Target, an M67 family peptidase from Paenibacillus thalictri: MSLSIYKLRCIGGIHMKAFIYRSVLKRMIEYGQTQLPYEACGVLLGDVEAAATFVHTFVPVPNISTGPLNHFLMDPLHLLPYIKETSGAPRLAGFYHTHPLAPAIPSEQDLLTEWHTVPTHWIVSYAAPSNPHVRCYRYDSIGRGTVYESVCFSVCEDNRT

Starting design, a 66-residue minibinder: QEKEKIKAKLKKAIEIIAKQNGYIPKSVFYFIKMLMGQDVEMLKRVLKYLLKKYGNDEEVLKALEE

Predicted starting complex, target first:
Amino acid sequence: MSLSIYKLRCIGGIHMKAFIYRSVLKRMIEYGQTQLPYEACGVLLGDVEAAATFVHTFVPVPNISTGPLNHFLMDPLHLLPYIKETSGAPRLAGFYHTHPLAPAIPSEQDLLTEWHTVPTHWIVSYAAPSNPHVRCYRYDSIGRGTVYESVCFSVCEDNRT
Amino acid sequence: QEKEKIKAKLKKAIEIIAKQNGYIPKSVFYFIKMLMGQDVEMLKRVLKYLLKKYGNDEEVLKALEE
Repeated sequence: MSLSIYKLRCIGGIHMKAFIYRSVLKRMIEYGQTQLPYEACGVLLGDVEAAATFVHTFVPVPNISTGPLNHFLMDPLHLLPYIKETSGAPRLAGFYHTHPLAPAIPSEQDLLTEWHTVPTHWIVSYAAPSNPHVRCYRYDSIGRGTVYESVCFSVCEDNRT
Repeated sequence: QEKEKIKAKLKKAIEIIAKQNGYIPKSVFYFIKMLMGQDVEMLKRVLKYLLKKYGNDEEVLKALEE
């Protein structure tokens, strides 16, 4: 595997990085498995800096879409606690959803969202059921459209549970 | 009629709650847009939540009462 291939897969990682606790990543994958065959969704909380996002906490949110096999709509009542950022509290660091059958790549519908100010978007794919794939993205509204870039992330061990 | 009155109250209150550093995050506009597409029972549940959580905030309460 050539070095240029690795660079292409991590283009976003040079300019922005994400960090996530292994326990949080495990919870994201496990929760999505319990929701199959439906898409799961939720919010990610942590610390947000200009060049780095650190994910500490995963909060699942019910998917209230009328077509949950391949769409998600987060339950508004479960999002309300996170519409106001409070000093000293974890920040809204990202959103999470799953693809039961599709690869971990944003769909056209995912990119039509106005969630561009959320630093990271995490997708878990169960297209390979024995090997779920996790990808992290940022969305950007440069010009008239929404584009996405891969964000390289590091898995960190939390200091206890 | 009732639904549209609730939608106006919720939009205004959420914008007040979420405003920070002189601006409203774009993610909040997505939340508002998605909420405005919900049925009246969901809107009433959200109104009840905001009154309970933010009812002591004079500006928020004013928006919820019009």

The binder's three helices meet a mostly hydrophobic stretch of the target, including P76, L77, L79, L80 and I83, and a neighboring loop running from E114 to T117. All structures and outcomes here are computed, with predicted complexes scored at their interface, and none is measured.

Every change is in the binder. Each variant is built on and compared with the reference, the best design so far, which begins as the starting design.

Problem: Binder L35 rests on target P76, R45 on target L77, and V46 on target L77 and L80. What does L35F/R45M/V46A do?

Solution: Predicted affinity falls sharply, and no reliable pose emerges. Enlarging one hydrophobic side chain while shrinking another may spoil the fit, though no single change can be blamed.

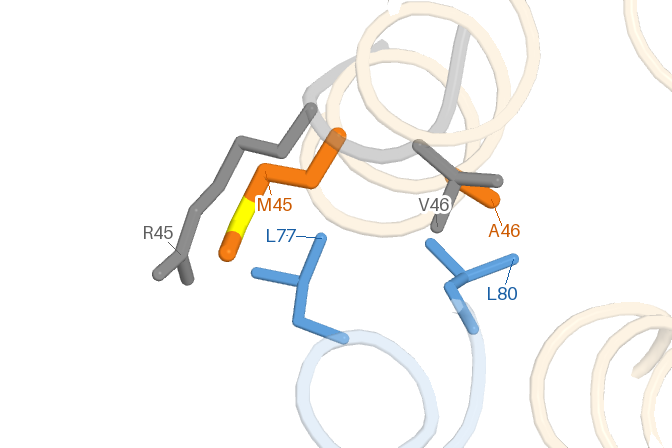
V46A and R45M near target L77 and L80, overlaid on the earlier pose, with old side chains gray, new ones orange and target residues blue. The close-ups each come from a single predicted structure, whose polar contacts are dashed; the text goes by what most predictions agree on, which may be fewer bonds.

Problem: Binder I17 lies against target I83 and K84, while V28 grazes target I83 and K33 grazes target E114. How does I17L/V28H/K33S compare?

Solution: It is inferior by the score. Its placement is uncertain, so contacts cannot explain the loss.

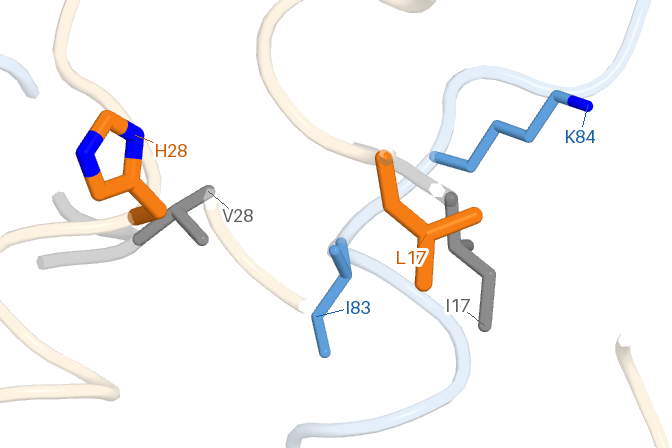
I17L and V28H near target I83 and K84.

Problem: I17W/A18Y/Y49I alters I17 again, along with A18, which brushes target I83, and Y49, which covers target L80. What happens?

Solution: The variant is far inferior by the score and has no dependable pose. Two large rings on the first helix may be too much to accommodate.

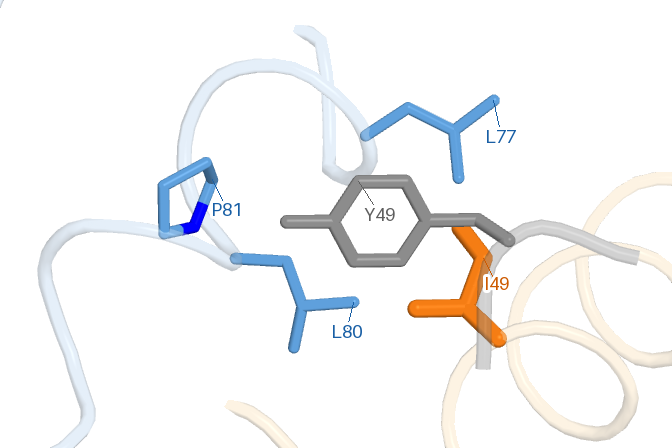
Y49I near target L77, L80 and P81.

Problem: Binder N21 has no steady partner, Y30 leans on target E114, and M34 touches target L73 and P76. What about N21Q/Y30E/M34Y?

Solution: Predicted affinity rises, and this becomes the reference. E30 lies along target E114 through T117, hydrogen bonding to the backbone of H116 and T117 and to the T117 side chain. Y34 keeps methionine's contacts, adds target M74, L79 and W115, and bonds to the M74 backbone. Q21 stays out of contact.

A carboxylate can accept bonds from a loop's exposed amides, while tyrosine offers a packing ring and a bonding hydroxyl. These anchors probably outweigh some packing lost at binder I14, I17 and M42.

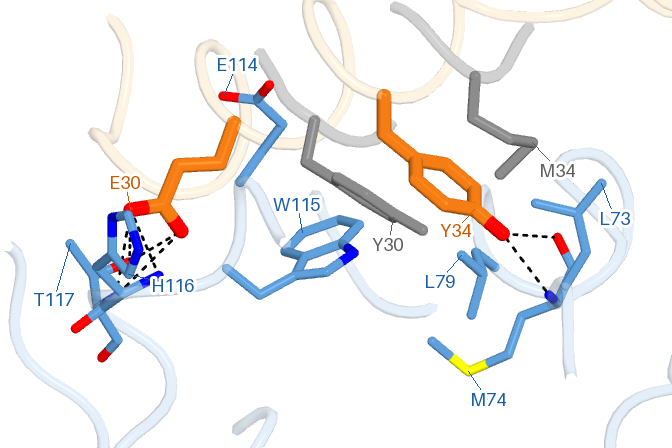
Y30E and M34Y with target L73, M74, L79 and E114 through T117.

Problem: Binder Y34 now bonds to target M74, R45 forms a salt bridge with target D75, and V46 touches target L77. How does Y34F/R45Y/V46T fare?

Solution: Predicted affinity drops steeply, with no trustworthy pose. The variant removes both the hydroxyl and the positive charge behind those polar links, and either could matter.

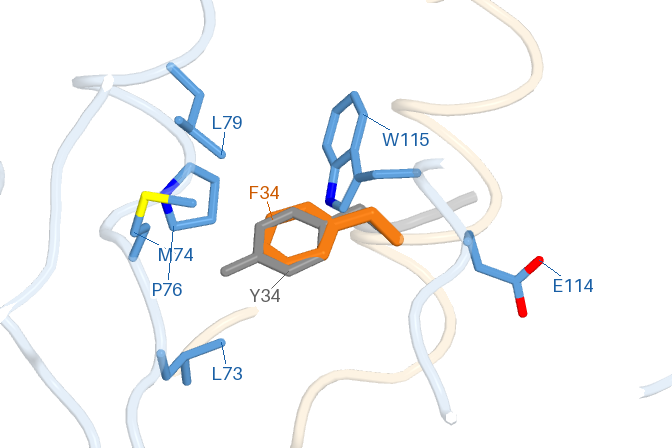
Y34F among target L73, M74, P76, L79 and W115.

Problem: Binder S27 bonds to the backbone of target I83, V28 rests against that residue, and E30 holds the target loop. What follows from S27T/V28L/E30M?

Solution: The result is much inferior by the score. T27 touches I83 without the bond, and L28 only skims it. M30 still lies along the loop but makes none of glutamate's hydrogen bonds, suggesting that filling this space is insufficient.

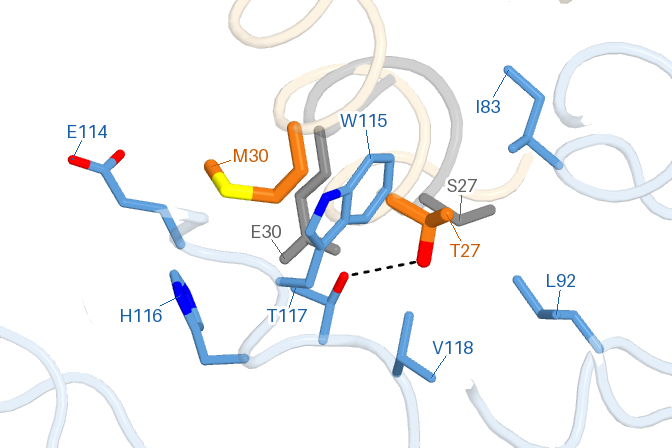
E30M and S27T with target I83, L92 and E114 through V118.

Problem: S27I/V28T/Y49K changes the same two neighbors of target I83, plus Y49, which lies on target L77 and L80. Where does it land?

Solution: It is superior by the score and takes over as the reference. I27 reaches the hydrophobic target residues L92 and W115, while T28 supplies the bond to the I83 backbone. K49 keeps both leucine contacts, presumably through its hydrocarbon stem. The gain plausibly comes from adding packing while handing the hydrogen bond to a neighbor.

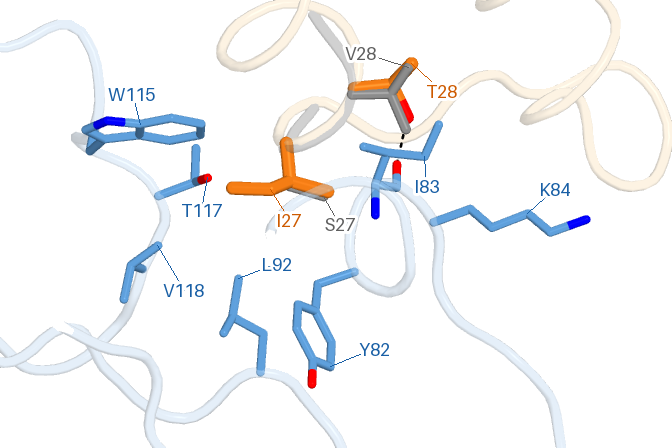
S27I and V28T with target I83, L92 and W115.

Problem: Binder P25 brushes target K84 and E85, I27 sits against target L92 and W115, and E66 has no steady contact. What does P25S/I27T/E66Q do?

Solution: Predicted affinity is essentially unchanged, so the reference stays. T27 trades its packing for a hydrogen bond to target T117, while S25 and Q66 have no steady partners. That bond, with added packing of binder I14 and I17 on target I83, may offset the loss.

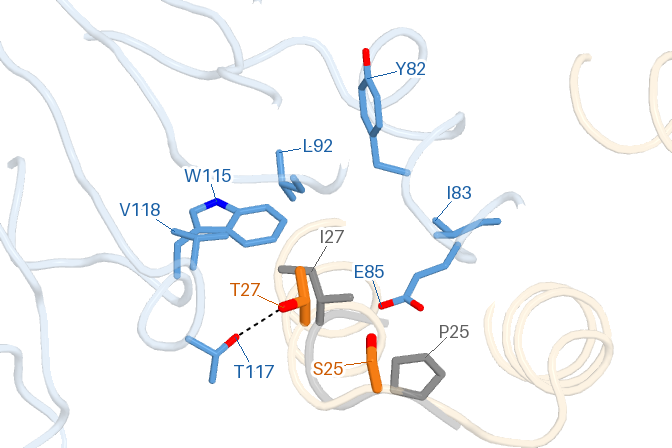
I27T and P25S with target E85, L92, W115 and T117.

Problem: The backbone of binder I17 bonds to target K84, Q20 bonds to the target's E85 backbone, and F31 nestles among target P76, L79, L80, I83 and W115. What comes of I17Y/Q20R/F31G?

Solution: Predicted affinity plunges, and the binder finds no convincing pose. F31G is the likeliest cause, since glycine removes a central ring and tends to weaken helices, but it is not tested alone.

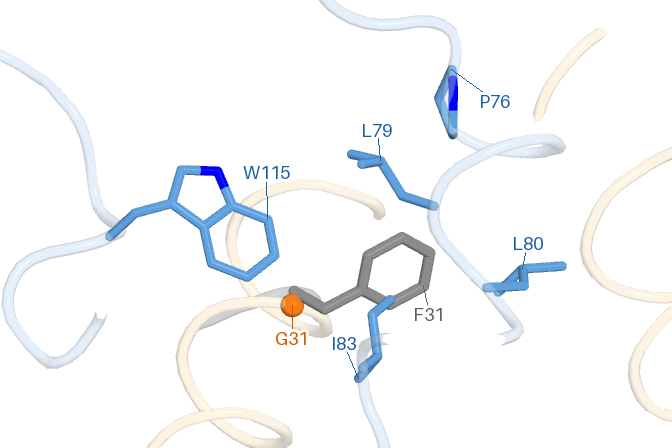
F31G among target P76, L79, L80, I83 and W115.

Problem: Binder E30 bonds to the target loop, V46 meets target L77, and K49 spans target L77 and L80. How does E30N/V46R/K49F compare?

Solution: By the score it is far inferior, and its pose is unresolved. Asparagine lacks glutamate's charge and reach, and arginine brings bulk and charge to a leucine surface, so either may contribute.

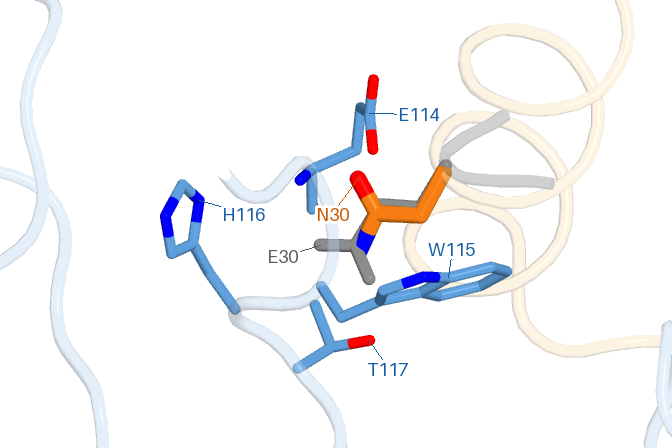
E30N near target E114 through T117, overlaid on the earlier pose.

Problem: E30Y/R45Y/L50I replaces the loop-bonding E30, along with R45 on target L77 and L50 on target L80. What is the effect?

Solution: A large fall in predicted affinity follows, without a reliable pose. Returning to tyrosine at 30 probably forfeits the loop bonds, although the other changes cloud the picture.

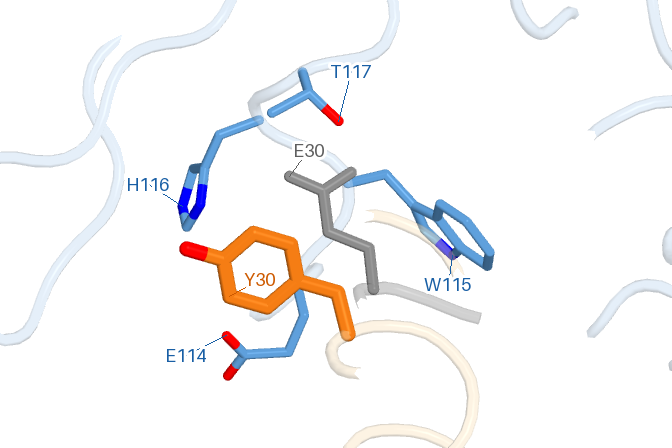
E30Y near target E114 through T117.

Problem: Binder I14 and A18 lightly touch target I83, with A18 also near target K84, and Y34 bonds to target M74. What about I14T/A18P/Y34F?

Solution: This variant is greatly inferior by the score. F34 keeps much of the ring packing but loses target M74 and E114, while T14 and P18 make no steady contact. The missing hydroxyl is a plausible cause, as is a proline disrupting the first helix.

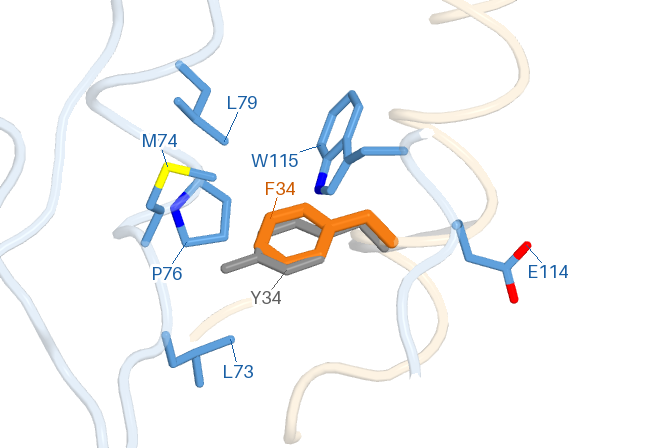
Y34F with target L73, M74, P76, L79, E114 and W115.

Problem: Binder A18 skims target I83 and K84, E30 bonds to target H116 and T117, and Q38 touches target P76. How does A18E/E30K/Q38F fare?

Solution: Predicted affinity falls a long way. E18 only grazes K84, and F38 extends to target I64 and L73. K30 touches just target E114 and W115, and binder Q20 and T28 lose their backbone bonds too. Lysine cannot accept hydrogen bonds from the loop, which likely outweighs any added packing.

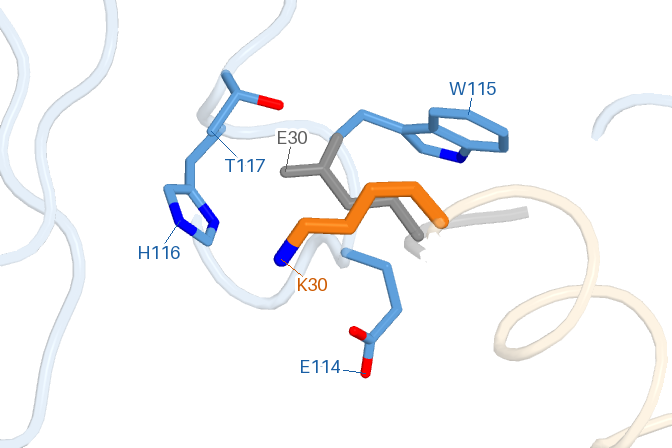
E30K beside target E114 through T117.

Problem: Binder I27 contacts target L92 and W115, E30 holds the loop, and V46 meets target L77. What does I27L/E30D/V46T do?

Solution: It proves far inferior by the score. D30 retains the loop bonds and T46 still touches L77, but L27 leaves W115 for target I83 and T117. Binder Q20, T28 and Q38 lose contacts while G22 and Y23 gain some, so the trouble may be a rearranged fit around target I83 and E85.

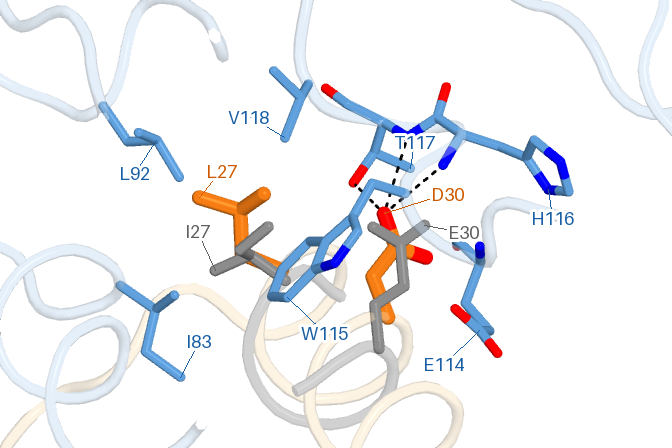
E30D and I27L with target I83, L92, W115 and T117.

Problem: I14M/E30W/Q38L changes a faint contact with target I83, the bonds to the target loop, and a contact with target P76, respectively. What results?

Solution: Predicted affinity declines steeply, and the binder shifts on the target. M14 remains marginal and L38 adds target L73. W30 lies against the loop without bonding, while binder I27 loses target W115 and T28 its backbone bond. The large ring may be displacing the second helix.

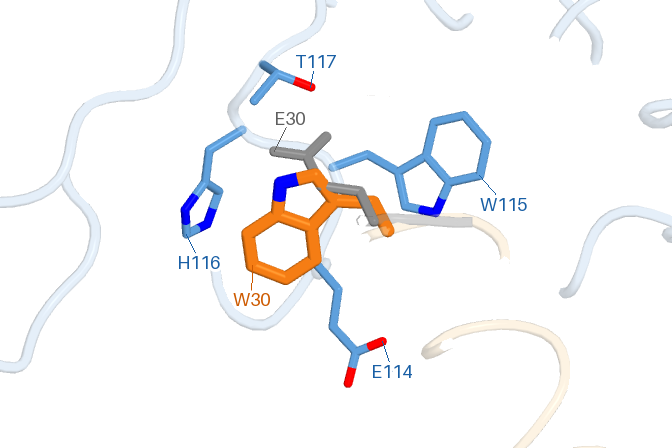
E30W beside target E114 through T117.

Problem: Binder K26 touches target T117, Q38 touches target P76, and K53 has no steady partner. How does K26P/Q38F/K53E compare?

Solution: Predicted affinity rises, making this the new reference. F38 covers target I64, L73 and P76, this time with E30 intact, and binder M42 regains target L77. P26 keeps the T117 contact, and E53 has none. The ring's wider hydrophobic coverage is the most visible explanation, though proline may also steady the start of the second helix.

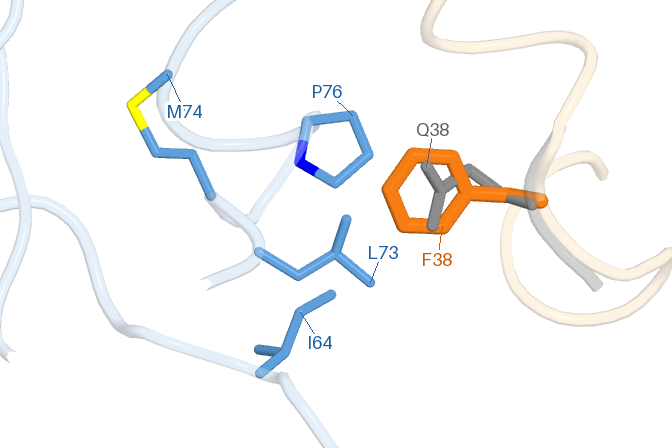
Q38F with target I64, L73, M74 and P76.

Problem: Binder K12 and D57 have no steady target contacts, while E30 bonds to target H116 and T117. What happens with K12R/E30D/D57N?

Solution: The score is about level, and the reference stands. D30 preserves the loop bonds, and R12 and N57 stay out of contact. Either carboxylate apparently serves, which points toward I27L or V46T as the source of the earlier loss with aspartate.

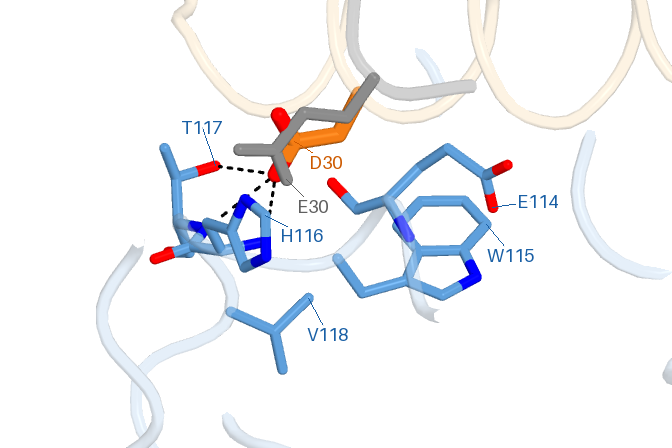
E30D beside target E114 through V118.

Problem: Binder I17 grazes target K84, E30 bonds to the target loop, and F38 covers target I64, L73 and P76. What does I17E/E30A/F38L do?

Solution: It is markedly inferior by the score. E17 gains a salt bridge with K84, but A30 touches only target W115 and L38 loses I64. One new ion pair apparently cannot make up for the lost loop bonds and packing.

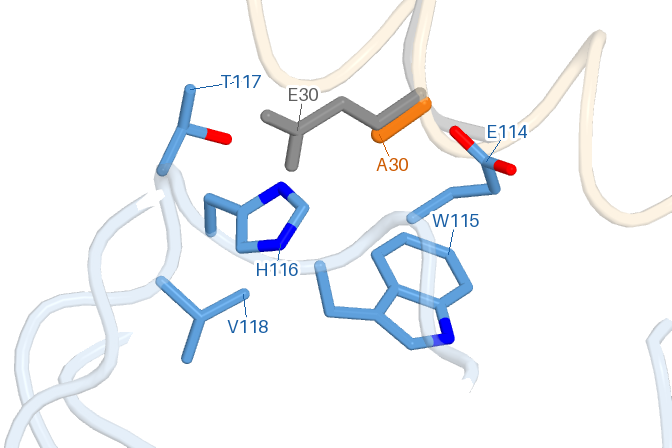
E30A beside target E114 through V118.

The best design overall is the K26P/Q38F/K53E variant, which also carries N21Q/Y30E/M34Y and S27I/V28T/Y49K. It is far superior to the start by the score, and its interface is predicted with confidence.

Final sequence: QEKEKIKAKLKKAIEIIAKQQGYIPPITFEFIKYLMGFDVEMLKRVLKKLLKEYGNDEEVLKALEE

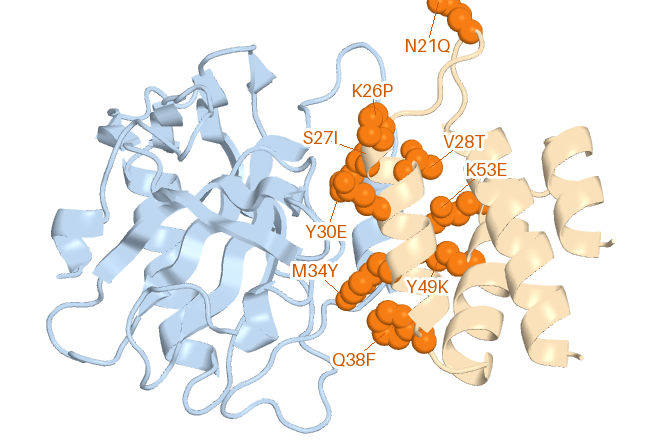
The final complex, with the target pale blue, the binder pale orange and side chains that differ from the start as orange spheres.

The predictions favor a hydrophobic center secured by hydrogen bonds to the target's backbone. The clearest preference is for glutamate or aspartate at binder position 30, bonding to target H116 and T117. Tyrosine at 34 combines packing with a bond to target M74, while T28 and Q20 bond to target I83 and E85.

Binder F31 fills the center between the target's helix and W115, and F38 extends the coverage to target I64 and L73. Position 27 accepts isoleucine against target L92 and W115, or threonine bonding to target T117. Binder L35, M42, R45, V46, K49 and L50 supply hydrocarbon surface over target P76, L77 and L80.

The predictions disfavor neutral or positive residues at 30, and variants that remove the ring at 31, drop the hydroxyl at 34 or replace V46 all score poorly. Because the changes come in groups, these are best read as patterns rather than effects of single residues.